Nanobody recognition of a T9SS type A sorting domain

Nonpolar side chains offer a binder surface to bury but little sense of direction, whereas polar groups demand well-placed partners once water is displaced. This site, on the T9SS type A sorting domain-containing protein of an Ignavibacteria bacterium, posed both problems: its strands were rich in valine and methionine, with polar side chains and exposed loop backbone alongside. All structures and binding effects described here were predicted by computation, and none was measured.

Target sequence: MSVDEHSIAASPLPTLRLLPNPATGSVRVETGGAEIATVNVVDILGKVLDVPRSGATLDTSMLPAGMYVVMARVNNAVMSAMLMICNP

Starting nanobody: QVQLVESGGGSVQAGGSLRLSCAASGNISRYLLMGWFRQGPGKEREGVASILTFNGNTYYTDSVKGRFTISQDNAKNTIYLQMNSLKPEDTAMYFCAGIRYDTDSDPDFGARRYWGRGTQVTVSS

Here is the predicted structure of the unmutated complex.
Amino acid sequence: MSVDEHSIAASPLPTLRLLPNPATGSVRVETGGAEIATVNVVDILGKVLDVPRSGATLDTSMLPAGMYVVMARVNNAVMSAMLMICNP
Amino acid sequence: QVQLVESGGGSVQAGGSLRLSCAASGNISRYLLMGWFRQGPGKEREGVASILTFNGNTYYTDSVKGRFTISQDNAKNTIYLQMNSLKPEDTAMYFCAGIRYDTDSDPDFGARRYWGRGTQVTVSS
């Protein structure tokens, strides 16, 4: 059964703002100046990836084209977004 | 306390079917992604199938596409892996996994991948 709109018990994460998305070599996590404590990137099968980060910028140049999930703690809020990698 | 408990493994002849279950403590909508990994003899653990619990979208590794189906039952806080047309190459320990950010009381403040103990699937030719 599809419950993809989420049932009553959902605990959704707020959406990270990723620019650009789709990305071709880097992506910036836009927070309006809020501090980013952690960032994690997983591929769509759940494999955690080691993606280099400098401040708010993720170096995605080594990621194959496809869909990824980015999760971050910004201040005390946990946020997530789907990331599309285009190119190579 | 996070727990993932697999069941449904066993032995079956090639061409047969098995259904794995993974019961999660708490509401599975707290996981961003849940799925199944497997590890065969002498091999690395590999991703098999996943589901984004917030929208129900599913994803599969190429070698199982068309044969395996992942699904979720939010009322039972359980995900399933229906495995059809099993091959000897599917023989492995199958692990349920989930990715979640815990609440702001989590001392690590990061995403955590949680594993079950695994359930053995053996496919004889």

Numbering ran sequentially along each chain, without an antibody scheme. Initially, the binder's CDR1 and CDR2 loops met the target around Ile44, Val69 and Met82, while CDR3 reached Asn40, Met71 and Arg73. Each design carried substitutions in the binder and was compared with the reference, the best design up to that point.

1. Asn27→Met + Ser50→Thr + Ile99→Val improved the modelled interface and became the reference. Thr50 kept serine's hydrogen bond to the backbone of target Ile44, while its nonpolar contact moved from Leu45 to Ile44. The shorter Val99 stayed against target Val42 but exchanged Met71 for Gly46. Position 27 had no persistent contact in either form. The pose also shifted, bringing binder Leu52 and Phe54 onto target Val69, so no one substitution could be credited.

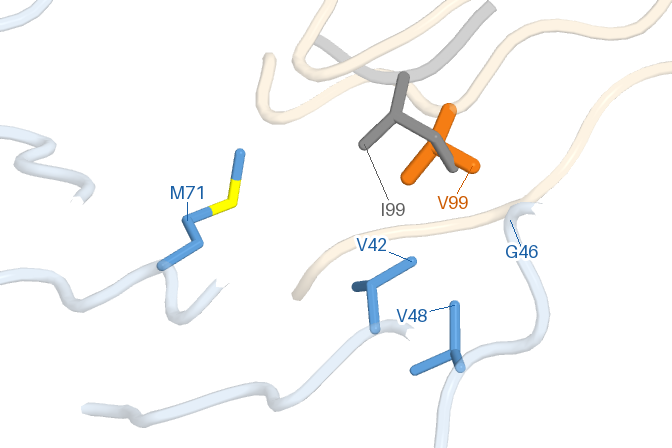
Ile99→Val beside target Val42, Gly46, Val48 and Met71, with the old side chain gray, the new one orange and target residues blue. In every panel, a dashed line is a polar contact in that particular model; the description keeps to bonds found in a majority of the models.

2. With Val99→His + Thr103→Leu + Arg113→Tyr, the modelled interface deteriorated sharply, and no reliable binding geometry emerged. Val99 had rested against target Val42 and Gly46, and Arg113 had hydrogen-bonded to the backbone of target Leu45; Thr103 was peripheral. A polar ring may have fitted poorly in valine's place, or arginine's bond may have been missed.

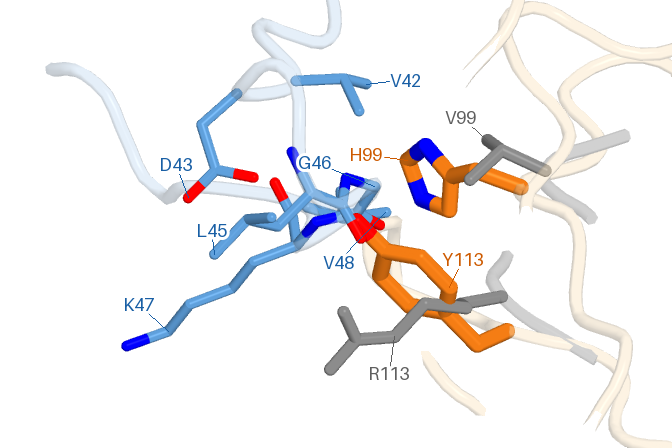
Arg113→Tyr and Val99→His, overlaid on the reference pose, near target Val42, Leu45, Gly46 and Lys47.

3. Pro107→Leu + Arg113→Ile also caused a large deterioration, leaving the predicted placement uncertain. Pro107 had only grazed target Arg73, whereas Arg113 had lain along target Gly46 and Lys47 and bonded to the Leu45 backbone. Isoleucine's side chain cannot donate a hydrogen bond, a plausible cause, although removing proline could also have altered CDR3.

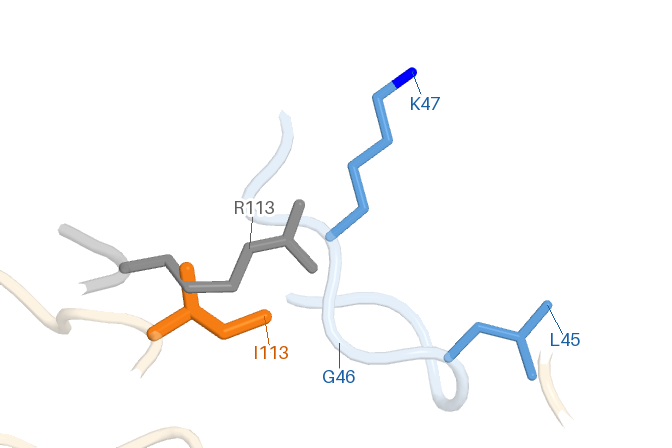
Arg113→Ile near target Leu45, Gly46 and Lys47.

4. Phe109→Pro improved the modelled interface and was carried forward. In the reference, phenylalanine had no lasting contact with the target, and proline merely brushed target Thr38. Contacts therefore did not explain the gain; proline's restricted backbone may have favored a suitable CDR3 conformation.

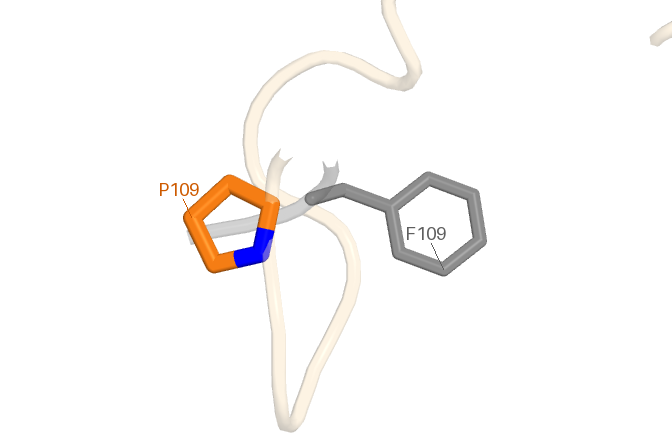
Phe109→Pro, with no target residue close enough to be drawn.

5. After Ser29→Asp + Tyr101→Leu + Arg112→Tyr, the modelled interface deteriorated severely, with no dependable pose. Tyr101 had covered target Met71, Arg73 and Val78 and hydrogen-bonded to Arg73, a combination leucine cannot supply. Aspartate also introduced charge where Ser29 had met target Ala10, while Arg112 had only skimmed target Val48. Their separate effects remained unresolved.

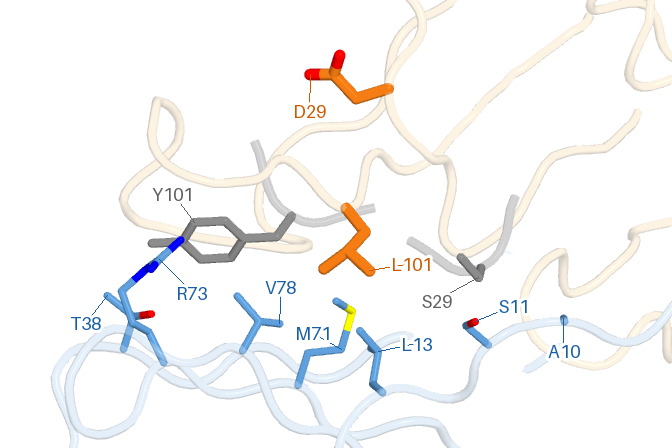
Tyr101→Leu and Ser29→Asp among target Ala10, Met71, Arg73 and Val78.

6. Leu52→Ile + Pro107→Ser gave an improved modelled interface and replaced the reference. Isoleucine, like leucine, lay against target Val69 and Met82, and neither residue at 107 held a steady contact. Elsewhere, binder Phe54 gained target Ser80 and binder Tyr59 gained target Met67, while binder Leu32 lost target Val42. Branching nearer the backbone may have adjusted the seating of CDR2, but Ile52 was not tested alone.

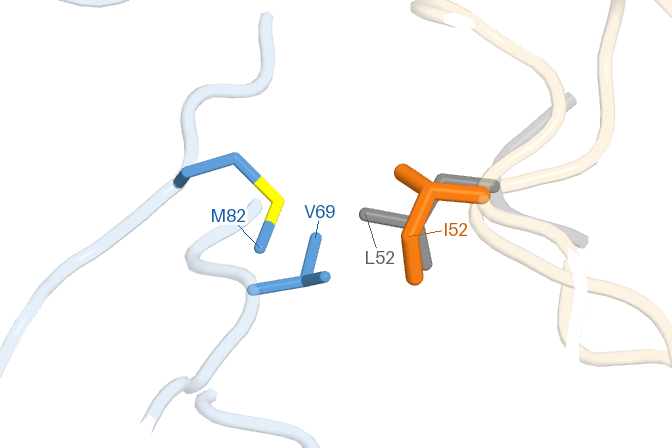
Leu52→Ile beside target Val69 and Met82.

7. Leu32→Lys + Leu33→Tyr + Arg113→Phe produced a steep deterioration, and the complex could not be modelled with confidence. Leu32 had covered target Val69 and Met71, an unpromising environment for lysine's charge. Tyrosine added bulk where Leu33 had met target Gly46, and phenylalanine could not reproduce Arg113's hydrogen bond. Any of these might have been responsible.

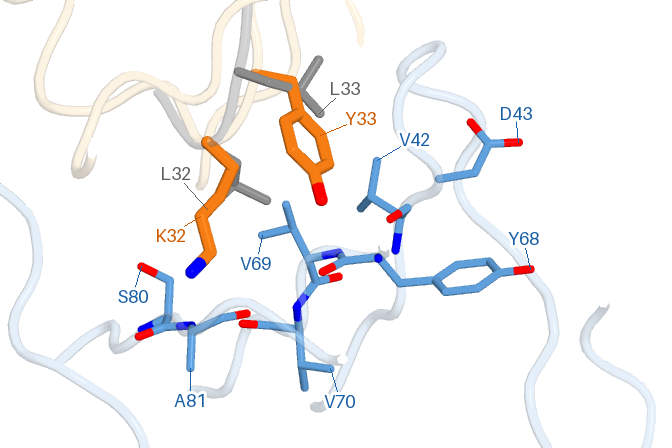
Leu33→Tyr and Leu32→Lys, overlaid on the reference pose, near target Val42, Asp43, Val69 and Ser80.

8. Under Thr50→Ser, the modelled interface deteriorated. Both residues hydrogen-bonded to the backbone of target Ile44, but with serine, binder Tyr59 lost target Met67. Since the side chains differ only by a methyl group, threonine probably helped by filling space or steadying its surroundings. This reversal supported one of the substitutions in design 1.

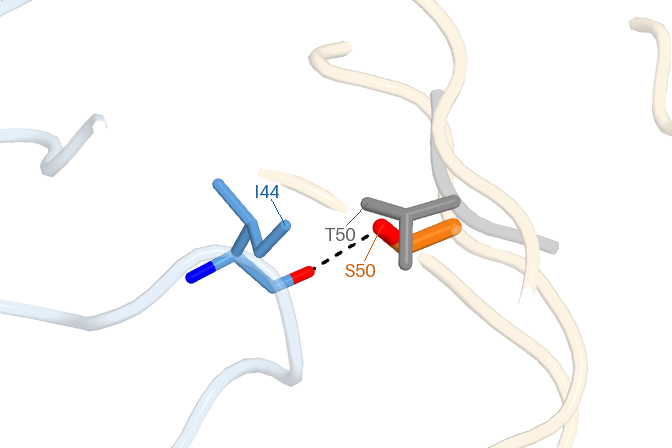
Thr50→Ser beside target Ile44.

9. Thr50→Tyr made the modelled interface deteriorate greatly. The ring touched target Leu45, but the bond to the Ile44 backbone disappeared. Binder Met27, Phe37 and Ile52 also lost their contacts with target Ala10, Leu45 and Val69, respectively. Tyrosine apparently held its hydroxyl too far out and disturbed the wider fit.

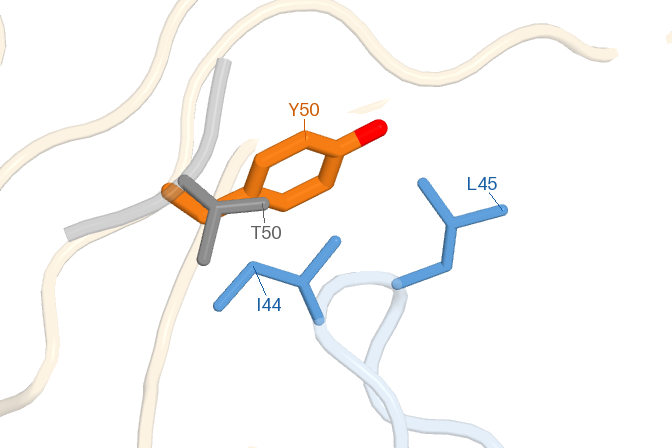
Thr50→Tyr beside target Ile44 and Leu45.

10. Met27→Asn + Leu33→Arg + Thr50→Ser led to a large deterioration, with no credible docking arrangement. Met27 had by now been touching target Ala10, and Leu33 target Gly46. Serine at 50 had been less damaging alone, which implicated the other substitutions as well: perhaps arginine's bulk and charge against the target loop, or the loss of methionine's nonpolar contact.

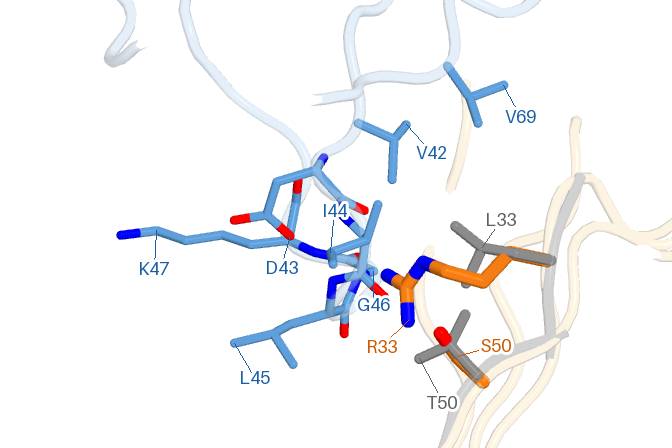
Leu33→Arg and Thr50→Ser, overlaid on the reference pose, near target Val42, Ile44, Leu45 and Gly46.

11. For Tyr59→Ile + Tyr101→Lys, the modelled interface deteriorated markedly. Ile59 retained target Ile44 but no longer reached Met67. Lys101 only grazed target Met71, giving up tyrosine's contacts with Arg73 and Val78, and its positive charge was probably unwelcome near Arg73. Binder Leu33 and Phe54 also lost contacts.

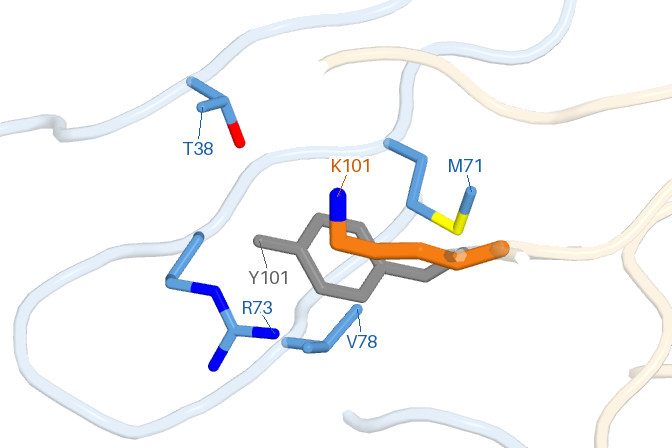
Tyr101→Lys near target Thr38, Met71, Arg73 and Val78.

12. Tyr101→Val caused the modelled interface to deteriorate. Valine preserved the nonpolar contacts with target Met71 and Val78, but neither touched nor bonded to Arg73. Covering the hydrophobic part of this patch thus seemed insufficient.

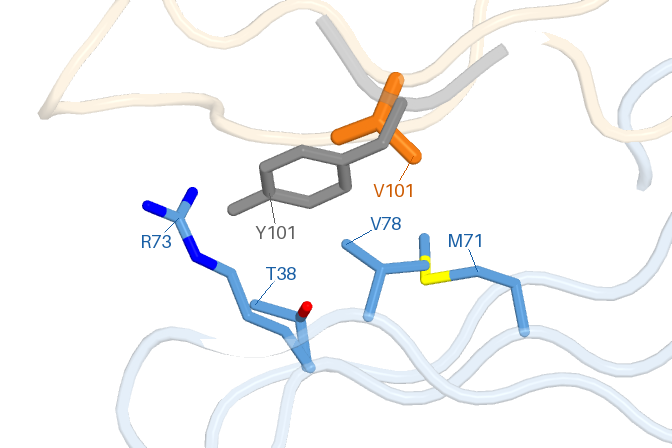
Tyr101→Val near target Thr38, Met71, Arg73 and Val78.

13. With Phe54→Tyr, the modelled interface deteriorated. Phenylalanine had spread across target Val69, Ser80, Ala81 and Met82. Tyrosine kept Ala81 and formed a hydrogen bond to the Met82 backbone, but surrendered the remaining packing. Accommodating the hydroxyl presumably displaced the ring, at a cost the new bond did not repay.

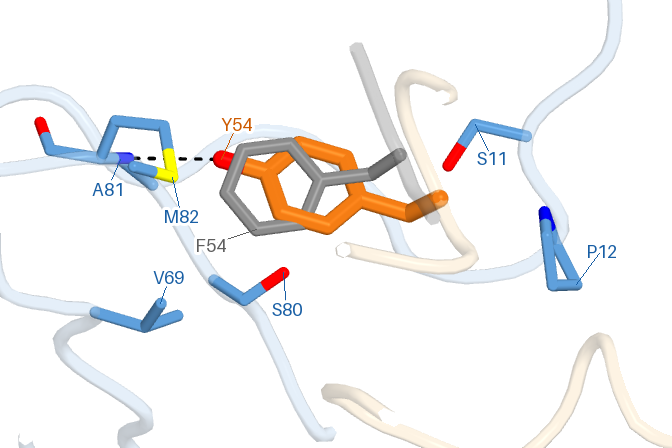
Phe54→Tyr beside target Val69, Ser80, Ala81 and Met82.

14. A large deterioration of the modelled interface followed Arg30→Tyr + Tyr31→Gln. Both original residues had only skirted target Leu13. Tyr30 now lay against target Leu13 and Val78, while Gln31 made no stable contact. Binder Met27 lost target Ala10 and binder Tyr59 lost target Met67, although binder Thr50 and Arg113 gained contacts. These mixed changes hardly explained so large an effect; CDR1 may have been reshaped.

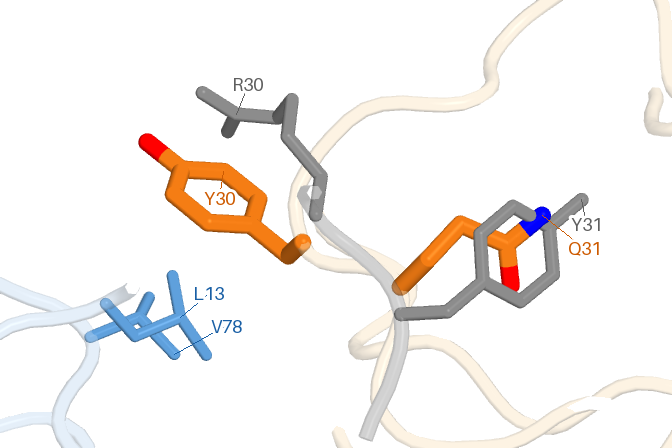
Arg30→Tyr and Tyr31→Gln near target Leu13 and Val78.

15. Tyr101→Phe resulted in a deterioration of the modelled interface. The ring still covered target Met71 and Val78, but both the contact with Arg73 and the hydrogen bond to it were gone, and a firmer contact between binder Pro109 and target Thr38 did not compensate. Because only the hydroxyl was removed, this was the clearest evidence of its predicted value.

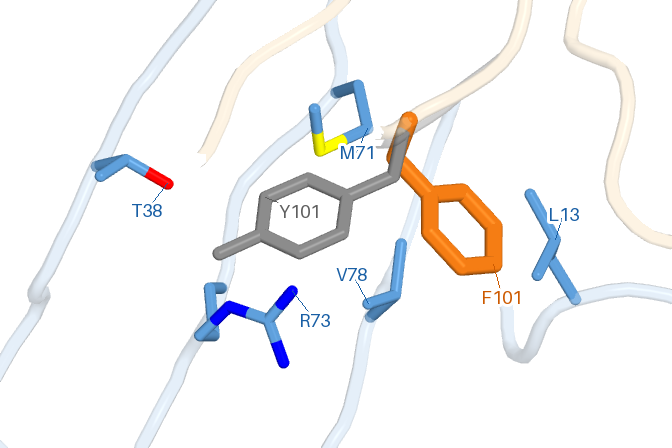
Tyr101→Phe near target Thr38, Met71, Arg73 and Val78.

16. The modelled interface deteriorated with Gly110→Ala + Ala111→Val. Alanine at 110 lost glycine's glancing contacts with target Asn40 and Met71. Val111 still touched Asn40, but the hydrogen bond from the binder's backbone to that residue vanished. Added bulk at either position may have pushed the main chain out of alignment.

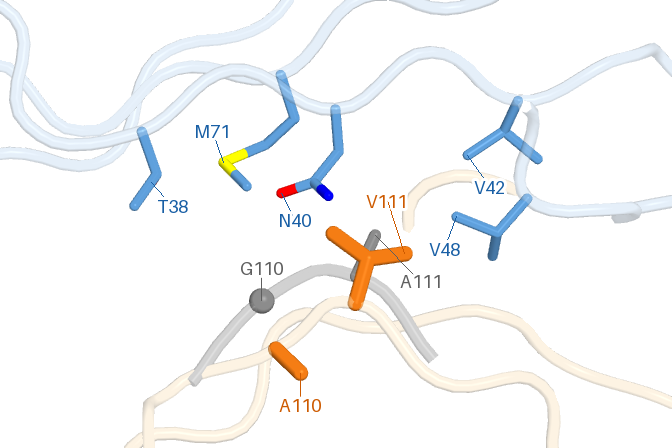
Ala111→Val and Gly110→Ala near target Asn40, Val42 and Met71.

17. Tyr59→Asn + Tyr101→Trp + Arg112→Lys brought a pronounced deterioration of the modelled interface. Trp101 kept tyrosine's neighbors and added target Thr38 and Ala72, yet made no hydrogen bond to Arg73. Asn59 held target Ile44 but lost Met67, and Lys112, like arginine, only brushed target Val48. Broader coverage apparently did not offset the losses, though blame could not be apportioned.

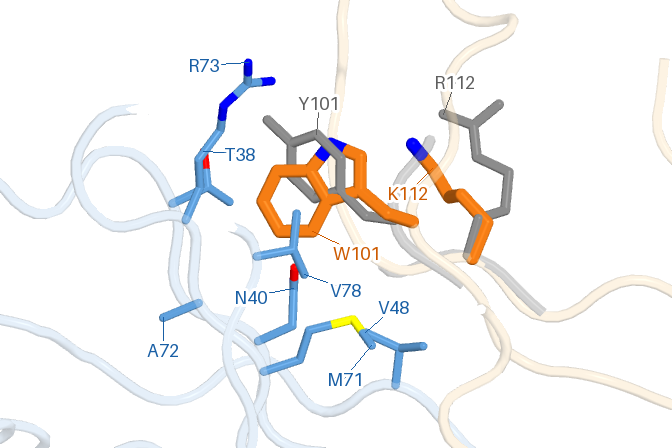
Tyr101→Trp and Arg112→Lys near target Thr38, Val48, Met71, Arg73 and Val78.

18. With Ser29→Arg + Phe54→Val + Val99→Leu, the modelled interface deteriorated drastically, and no trustworthy pose was found. Valine was probably too small to span Phe54's patch on target Val69 and Ser80 through Met82. Arginine and leucine also enlarged residues that had sat against target Ala10 and Gly46, respectively, so crowding was another possible cause.

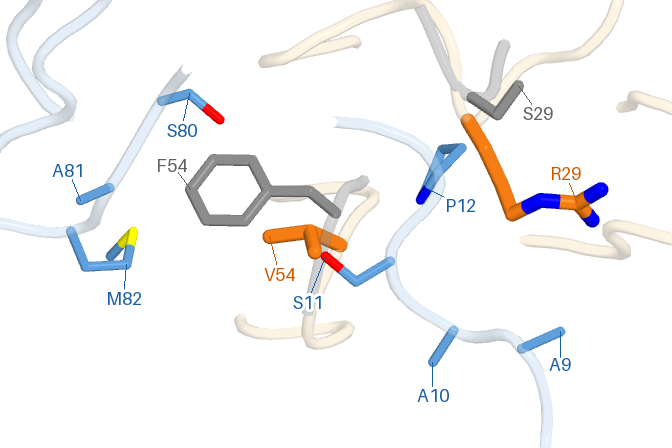
Phe54→Val and Ser29→Arg near target Ala10, Ser80, Ala81 and Met82.

The best overall was design 6, which carried Asn27→Met + Ser50→Thr + Leu52→Ile + Ile99→Val + Pro107→Ser + Phe109→Pro. Its modelled interface was greatly improved over the start and was predicted with confidence.

Final nanobody: QVQLVESGGGSVQAGGSLRLSCAASGMISRYLLMGWFRQGPGKEREGVATIITFNGNTYYTDSVKGRFTISQDNAKNTIYLQMNSLKPEDTAMYFCAGVRYDTDSDSDPGARRYWGRGTQVTVSS

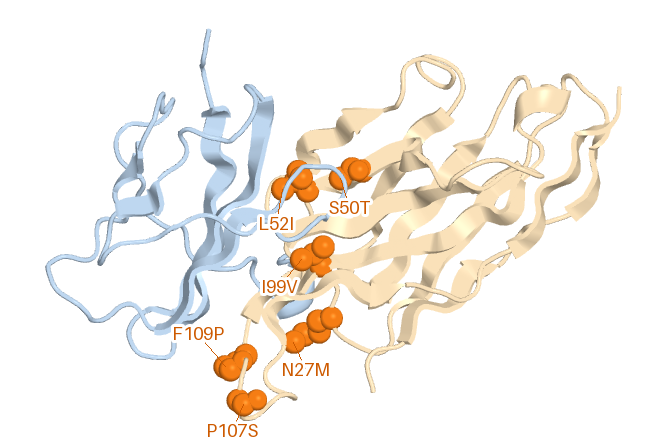
The whole final complex, with the target pale blue, the binder pale orange and side chains that differ from the start as orange spheres.

The predictions favored closely fitted nonpolar side chains on the target's strands. Binder Leu32, Ile52 and Phe54 shared the surface around target Val69, with the unsubstituted ring preferred at 54. Binder Val99 and Leu33 met the target at Gly46, Tyr59 bridged target Ile44 and Met67, and Met27 and Ser29 reached target Ala10. Proline was favored at binder position 109 despite little direct contact.

Around this core, the predictions favored precisely placed hydrogen bonds: a small, branched hydroxyl residue at binder position 50 for the target's Ile44 backbone, tyrosine at 101 for target Arg73, and a compact Gly110–Ala111 segment presenting its backbone to target Asn40. Binder Arg113, bonded to the target's Leu45 backbone, also appeared worth keeping, though it was only ever replaced alongside other residues.

The predictions disfavored a bulky ring at binder position 50, an added hydroxyl at 54 and loss of the hydroxyl at 101. On the weaker evidence of combined substitutions, they also argued against charge at 29, 32 or 33, larger residues at 33 or 99, and smaller ones at 54 or 59.